The target is a MarR family winged helix-turn-helix transcriptional regulator from Alkalicoccobacillus plakortidis.

Target sequence: MRNFNSDLSYMIQQINHSMEQMINERLESEGVSTSQARVLYHLYTTEGSNQREIQTSLSIKSSSLTKLIDILEKKQLVIRKESPNDSRVKLIFLTEKGKEKEKRLWQLREETETFLSQSLTPEQKDKLIEYLATIKGTLN

Starting nanobody, numbered sequentially along its chain: QVQLQESGGGLVQAGGSLRLSCAVSGIAVSLVLVYWYRQAPGKQRELVAIIARNGRIAYADSAKGRFTISRDNTKNTVYLQMDNLKPEDTAVYYCNAYYRRTNYWGQGTQVTVSS

The two are predicted to dock like this:
């Protein structure tokens, strides 16, 4: 009998699925999905990004990101503005409403990280991150 | 502590120019995201211009081609150069700095454009 709990792909998939469900439940009071929050987290660290920079950071398709930005703009959390240097380039900035969510969204991120690592020592967590980074590098 | 002080407002005739200053203290201006907003009496505050930490700039449609935002790190100041002013530009202009998840606001500077 195959033990799927020994497969990296299975374990990563199961962890991601459960984590996304938990994060989505917490994000409902903030009116954003996990995917939308990922865009916001990027902008909280790197405001004025163009679409390609966000795509690279999140590892998603152009069409998927366009839909997410459209939704966030409709919710008045972000704005698209033309670059003064090239009107075909759009830069994505946070609105005042988008900035107001930052504190709560980072708090939710911190709570999630604490929950995920609660059974690990700091050393075990650091080593796990190192191994996951190695795997991530293989996939790129 | 981070503090902002706007200056450079005043009364000007249509077609004239003003340069607004947002002097930042308590932190290097290169570490903050700076927005210029304006608010006319009885209206909602509206975006005018943005300068990000990395120097990237954006303008509201009403400001494009007439207004220029810039940053001087040695004077720790953000400027808004406003050219070809129109009566509809009359408002209180505010600078906003965003730093470490906190918004900081100046008290505003009045710009009045007469016809």

Every structure and outcome here is a prediction, and none comes from a measurement.

## Trial 1: Arg56His and Ile57Phe

In the binder's CDR2 loop, Arg56 forms a salt bridge with target Glu53, hydrogen-bonds to the Gly48 backbone and lies against Leu91. Its neighbour Ile57 touches target Pro84. With Arg56His and Ile57Phe, predicted affinity is lower than for the starting design. The variant has no reliable pose, so its contacts are unknown. Shorter, mostly neutral histidine probably cannot replace the salt bridge, though either substitution could be responsible.

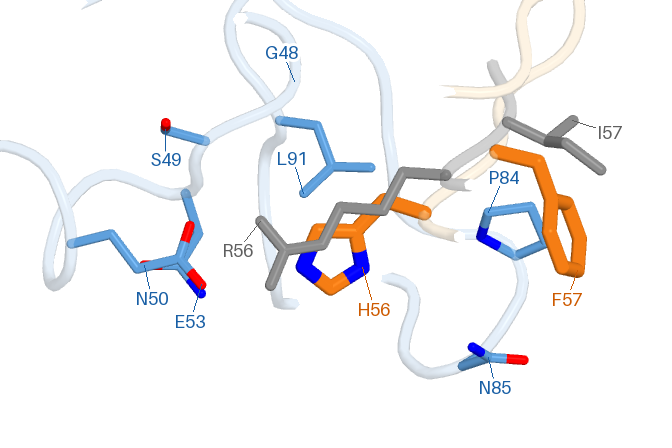
Arg56His and Ile57Phe, with old side chains gray, new ones orange, and target residues including Gly48, Glu53, Pro84 and Leu91 blue. Only one of the repeated predictions is pictured each time, with dashes for its possible hydrogen bonds; the text follows the consensus of the predictions, so the two can differ.

## Trial 2: Arg56Tyr

Arg56Tyr alone puts an aromatic ring in place of the arginine paired with target Glu53. This design is predicted to bind worse. Its placement is uncertain, but both replacements tried here give up arginine's full positive charge, suggesting that the charge matters.

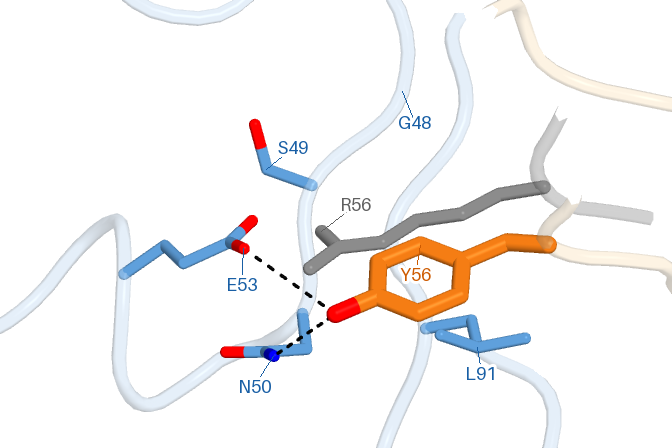
Arg56Tyr with target Gly48, Glu53 and Leu91.

## Trial 3: Tyr35Asn and Tyr98Leu

Binder Tyr35, in CDR1, hydrogen-bonds to the backbone of target Leu94. Binder Tyr98, in CDR3, rests against target Lys99 and Glu102 and hydrogen-bonds to both. Predicted affinity is lower after Tyr35Asn and Tyr98Leu. No dependable structure emerges, but the smaller side chains may fall short of the partners that the tyrosines reach.

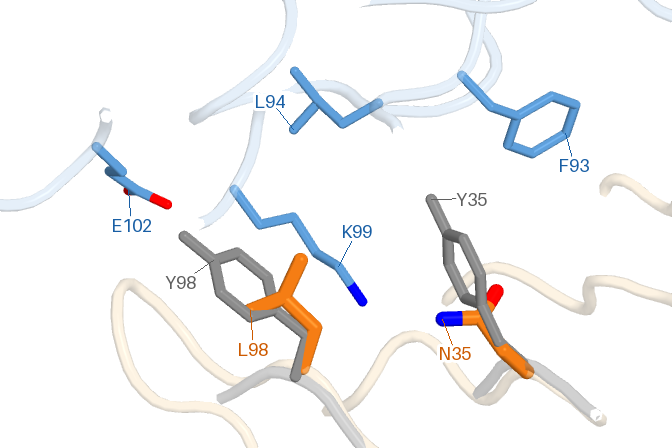
Tyr35Asn and Tyr98Leu overlaid on the earlier pose, with target Phe93, Leu94, Lys99 and Glu102.

## Trial 4: Tyr59Trp and Arg101Gln

Tyr59Trp enlarges a CDR2 ring that touches target Pro84. Arg101Gln replaces a CDR3 arginine that lies against target Trp106 and forms a salt bridge with Glu102. The variant is predicted to bind worse, and its contacts are unresolved. Lost charge pairing or crowding by tryptophan could each contribute.

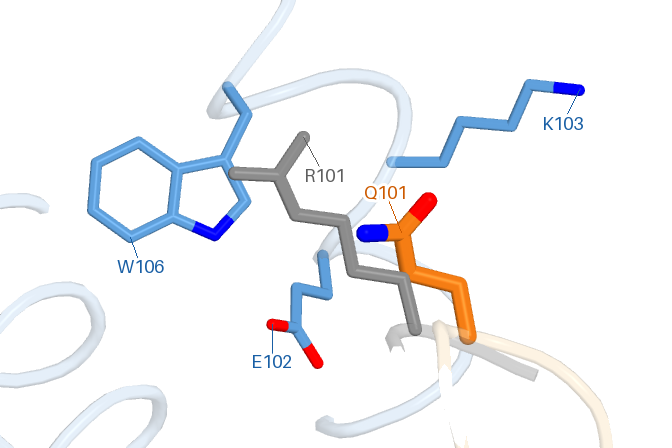
Arg101Gln with target Glu102, Lys103 and Trp106.

## Trial 5: Leu31Ser and Asn103Asp

Binder Leu31, in CDR1, has no persistent target contact, while Asn103, in CDR3, hydrogen-bonds to target Lys99. With Leu31Ser and Asn103Asp, predicted affinity is higher, and this design becomes the running best.

Asp103 forms a salt bridge with target Lys99, although it also sits near the like-charged Glu100. Ser31 still has no steady partner. Elsewhere, binder Ala52 now touches target Glu47, and binder Tyr98 and Arg101 reach target Tyr44, while Tyr98 loses its hydrogen bond to target Glu102. The new charge pair is a plausible reason for the gain, but neither substitution is tested alone.

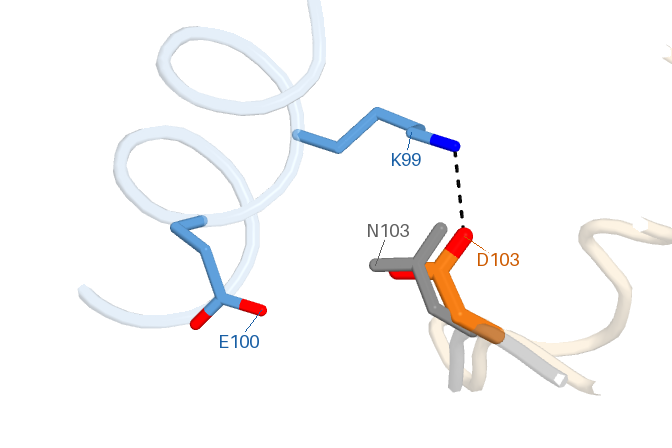
Asn103Asp with target Lys99 and Glu100.

## Trial 6: Tyr59Trp and Arg101Ile

Binder Arg101 now touches target Tyr44, Lys103 and Trp106 and pairs with Glu102. Arg101Ile is combined with Tyr59Trp, which alters the ring beside target Pro84. Predicted affinity is far lower than for the running best, with no trustworthy pose. Isoleucine lacks arginine's reach and charge, but Tyr59Trp, shared with trial 4, could also account for both losses.

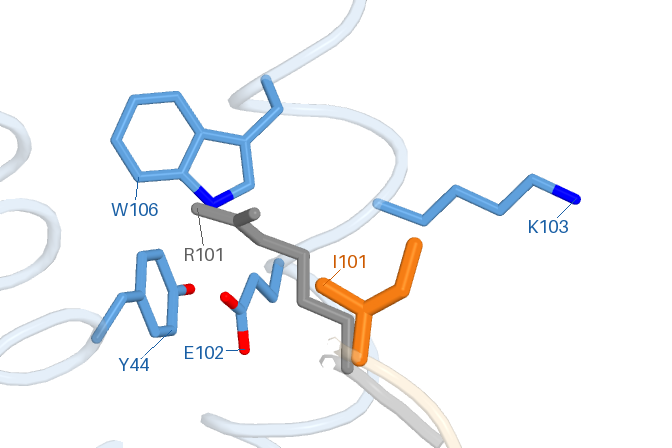
Arg101Ile with target Tyr44, Glu102, Lys103 and Trp106.

## Trial 7: Arg53Ser and Ala58Met

In CDR2, Arg53 forms a salt bridge with target Glu47 and hydrogen-bonds to the Thr45 backbone. Binder Ala58 nestles against target Lys81 and Phe93. The design with Arg53Ser and Ala58Met is predicted to bind much worse and cannot be placed reliably. Serine probably forfeits arginine's polar contacts, and methionine may overfill a space suited to a methyl group.

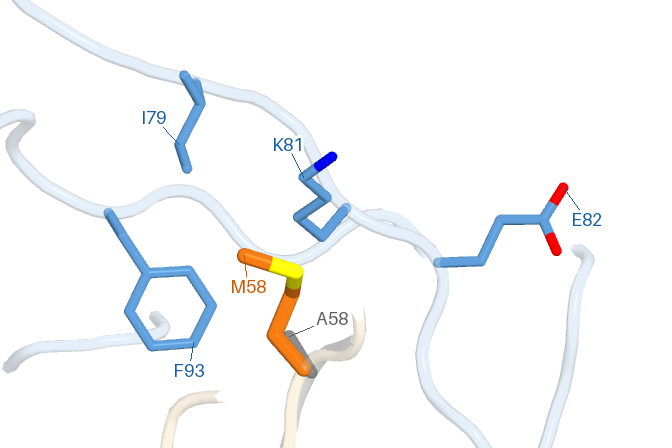
Ala58Met overlaid on the earlier pose, with target Ile79, Lys81, Glu82 and Phe93.

## Trial 8: Tyr35Ile and Tyr98Glu

Tyr35Ile replaces the tyrosine bonded to the backbone of target Leu94, and Tyr98Glu replaces the one lying against target Tyr44 and Lys99. Predicted affinity is far lower. The new contacts are unknown, but isoleucine's side chain cannot hydrogen-bond, and glutamate may be repelled by target Glu102.

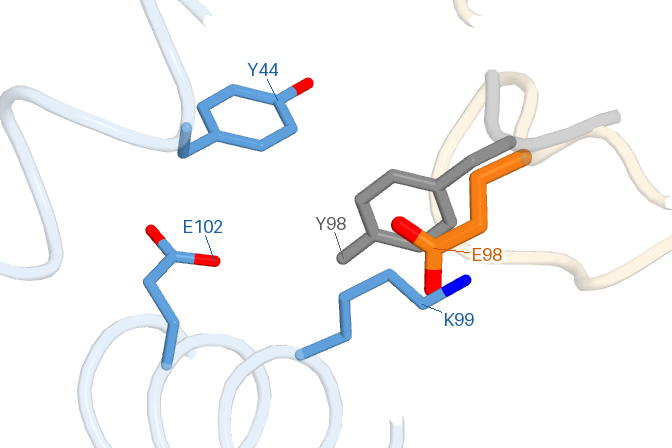
Tyr98Glu overlaid on the earlier pose, with target Tyr44, Lys99 and Glu102.

## Trial 9: Tyr98Arg

Tyr98Arg alone exchanges the ring against target Tyr44 and Lys99 for a long, positive side chain. The result is predicted to bind far worse. Acidic target residues lie nearby, yet arginine does not make up for tyrosine in this sequence. Without a reliable pose, contacts cannot explain why.

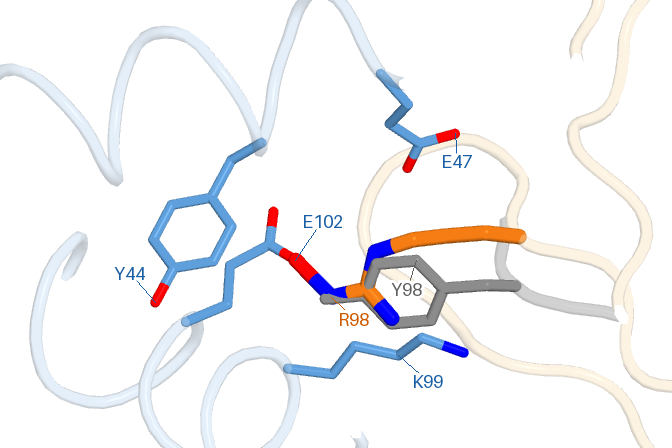
Tyr98Arg with target Tyr44, Glu47, Lys99 and Glu102.

## Trial 10: Ile50Phe and Ala58Leu

Binder Ile50 and Ala58 both touch target Phe93, and Ala58 also meets target Lys81. Ile50Phe and Ala58Leu enlarge both CDR2 side chains. Predicted affinity is much lower, and the binding geometry is uncertain. Extra hydrophobic surface helps only where it fits, and this patch may already be full.

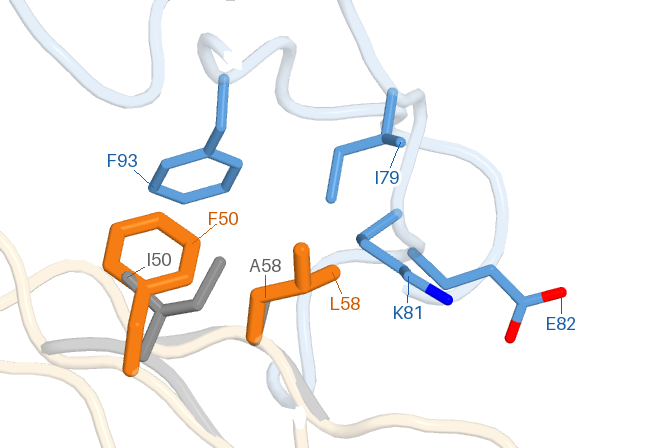
Ile50Phe and Ala58Leu overlaid on the earlier pose, with target Lys81 and Phe93.

## Trial 11: Ala58Ile and Asp103Glu

Ala58Ile puts a branched side chain beside target Lys81 and Phe93, while Asp103Glu lengthens the acid paired with target Lys99. This variant is predicted to bind far worse and has no settled pose. All three larger residues tried at binder position 58 accompany large losses. That suggests limited room, although each comes with a second substitution.

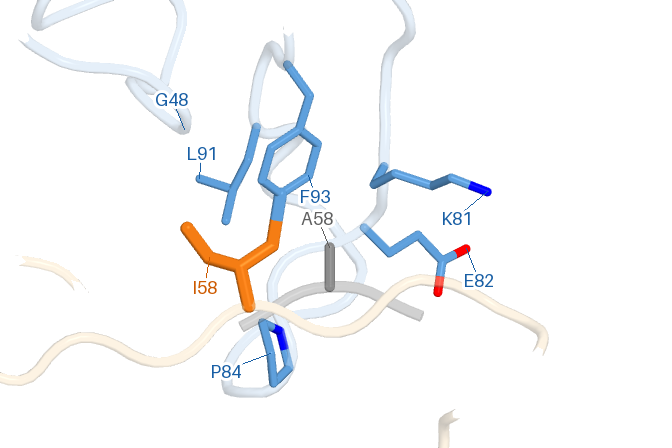
Ala58Ile with target Lys81, Pro84, Leu91 and Phe93.

## Trial 12: Ala52Asp and Arg101Tyr

Ala52Asp changes the CDR2 alanine touching target Glu47, and Arg101Tyr changes the arginine paired with target Glu102. Together they give far lower predicted affinity. The contacts are unresolved, but adding a negative charge and removing a positive one probably suits this acidic surface poorly.

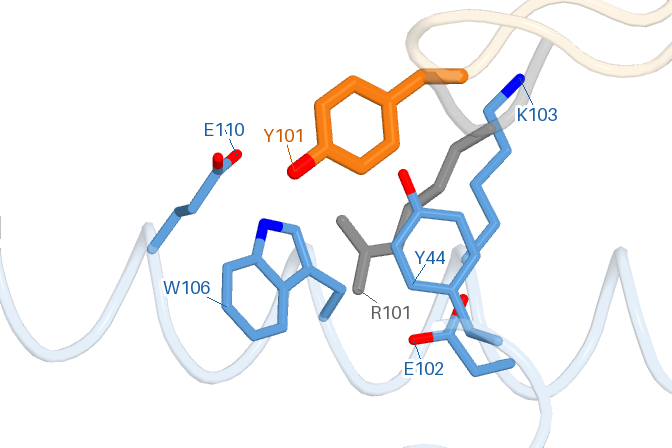
Arg101Tyr overlaid on the earlier pose, with target Tyr44, Glu102, Trp106 and Glu110.

## Trial 13: Leu33Ser

Binder Leu33, in CDR1, rests against target Glu47. With Leu33Ser alone, the design is predicted to bind better and becomes the running best.

Ser33 hydrogen-bonds to target Glu47, and binder Trp105 regains contact with target Glu96. Binder Ala52 and Arg53 lose, respectively, their packing and salt bridge with Glu47, and binder Tyr35 loses its bond to target Leu94. The gain belongs to this one substitution, probably because a hydroxyl is a better neighbour for a carboxylate than a hydrocarbon is.

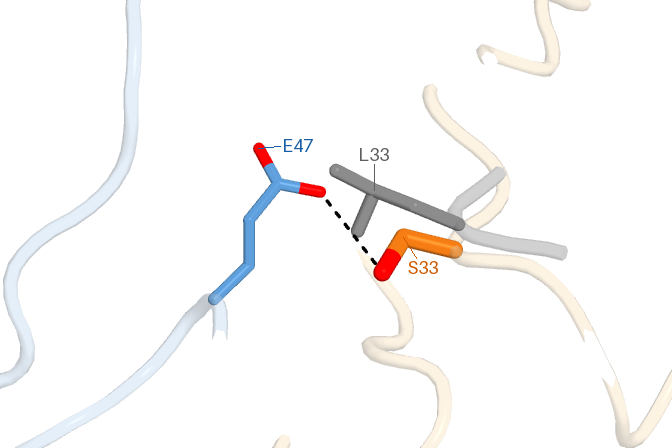
Leu33Ser with target Glu47.

## Trial 14: Tyr98Arg and Asp103Asn

Binder Tyr98 now touches target Tyr44 and Lys99 and hydrogen-bonds to the latter's backbone, while binder Asp103 only grazes that lysine. Tyr98Arg is paired with Asp103Asn, which restores the starting residue. Predicted affinity is higher, and both substitutions enter the running best.

Arg98 forms salt bridges with target Glu47 and Glu102, hydrogen-bonds to the Tyr44 backbone and lies along Tyr44, Leu94 and Lys99. Binder Asn103 rests against target Lys99, to which binder Tyr37 gains a hydrogen bond. Binder Tyr35 recovers its bond to target Leu94. Binder Arg101 leaves target Tyr44 and switches its salt bridge from Glu102 to Glu110.

The same Tyr98Arg gives far lower predicted affinity in trial 9, where the binder has Leu33 and Asp103. Ser33 may open access to target Glu47, or a neutral residue at binder position 103 may leave arginine free to face the target. The trials do not separate these ideas, but they show that a substitution's effect depends on its surroundings.

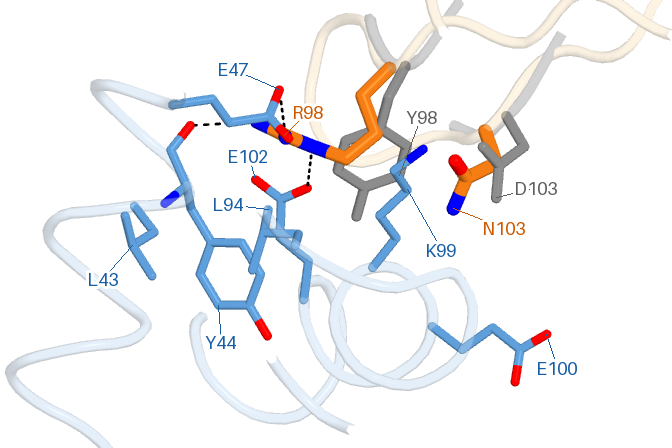
Tyr98Arg and Asp103Asn with target Tyr44, Glu47, Leu94, Lys99 and Glu102.

## Trial 15: Arg98Tyr and Arg101Gly

Arg98Tyr and Arg101Gly replace the two CDR3 arginines that between them pair with target Glu47, Glu102 and Glu110. The design is predicted to bind far worse. Tyr98 touches target Lys99 and hydrogen-bonds to Glu102, while Gly101 merely brushes target Lys103. Binder Tyr37 also loses its contacts with target Glu96 and Lys99. The missing salt bridges are a likely cause, though each arginine's share is unknown.

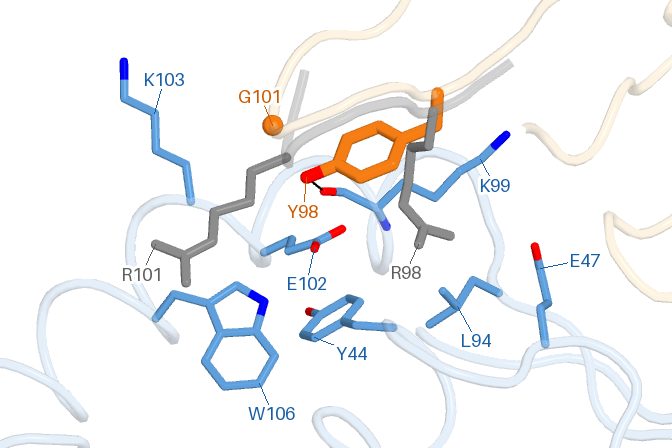
Arg98Tyr and Arg101Gly with target Glu47, Lys99, Glu102, Lys103 and Trp106.

## Trial 16: Tyr35Met and Asn54Tyr

Binder Tyr35 now sits among target Glu47, Phe93 and Lys99, hydrogen-bonding to Glu47 and the Leu94 backbone. Binder Asn54, in CDR2, skims target Glu47 and Gly48. After Tyr35Met and Asn54Tyr, predicted affinity is much lower, with no dependable pose. Methionine probably cannot reproduce tyrosine's hydrogen bonding, and a ring at position 54 may add crowding.

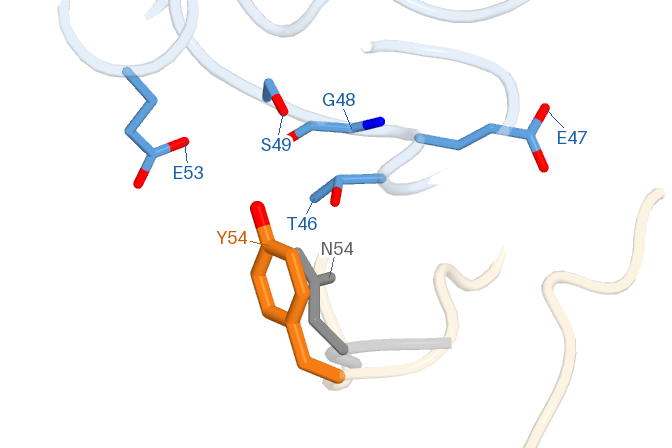
Asn54Tyr overlaid on the earlier pose, with target Thr46, Glu47 and Gly48.

## Trial 17: Ser33Thr and Ala52Gly

Ser33Thr adds a methyl group to the serine bonded to target Glu47. Ala52Gly removes one that lightly touches target Glu47 and Phe93. The variant is predicted to bind far worse. Thr33 keeps the hydrogen bond and also presses against target Glu47, Gly52 has no lasting contact, and binder Asn103 no longer rests on target Lys99. These modest changes do not explain so large a loss, though glycine may loosen CDR2.

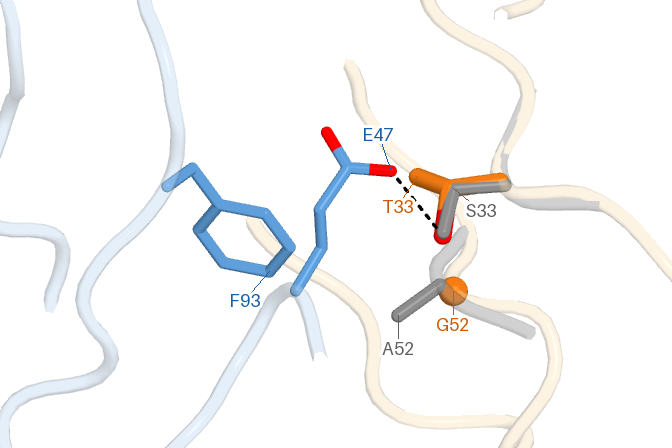
Ser33Thr and Ala52Gly with target Glu47 and Phe93.

## The final design and what the target favors

The overall best is the design from trial 14, which has a confidently modelled interface and is predicted to bind far better than the start. It carries Leu31Ser, Leu33Ser and Tyr98Arg, with position 103 back to asparagine.

Final sequence: QVQLQESGGGLVQAGGSLRLSCAVSGIAVSSVSVYWYRQAPGKQRELVAIIARNGRIAYADSAKGRFTISRDNTKNTVYLQMDNLKPEDTAVYYCNARYRRTNYWGQGTQVTVSS

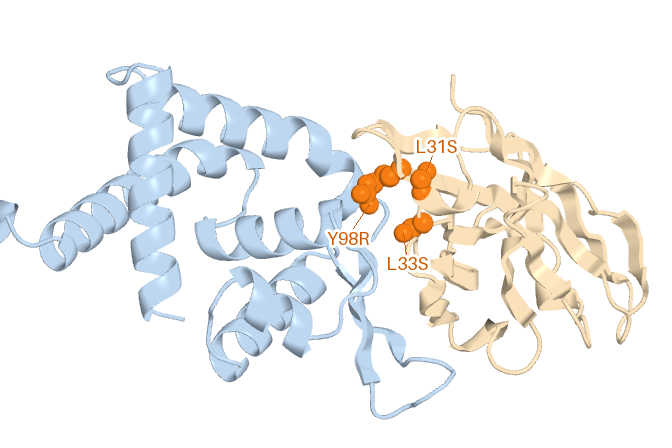
The final complex, with the target pale blue, the binder pale orange and side chains that differ from the start as orange spheres.

The predictions favor long, positive side chains facing the target's glutamates. Binder Arg56 pairs with target Glu53, Arg98 with Glu47 and Glu102, and Arg101 with Glu110. Binder framework residues Arg45 and Lys64, never varied, pair with target Glu96 and Glu82. Arg98 is favored only in the company of Ser33 and Asn103, so the three are best kept together.

Around target Glu47 and Lys99, the predictions favor hydrogen-bonding partners: a small serine at binder position 33 and a tyrosine at 35, supported by Tyr37 and Asn96. Against target Phe93, they favor keeping binder Ile50 and the small Ala58, while binder Ile57 and Tyr59 cover target Pro84.

The predictions disfavor added bulk at binder positions 50, 58 and 59, acids at 52 or 98, and the loss of Tyr35, Arg56 or Arg101. Of these warnings, only the one for Arg56 rests on a single substitution; the others are inferred from pairs.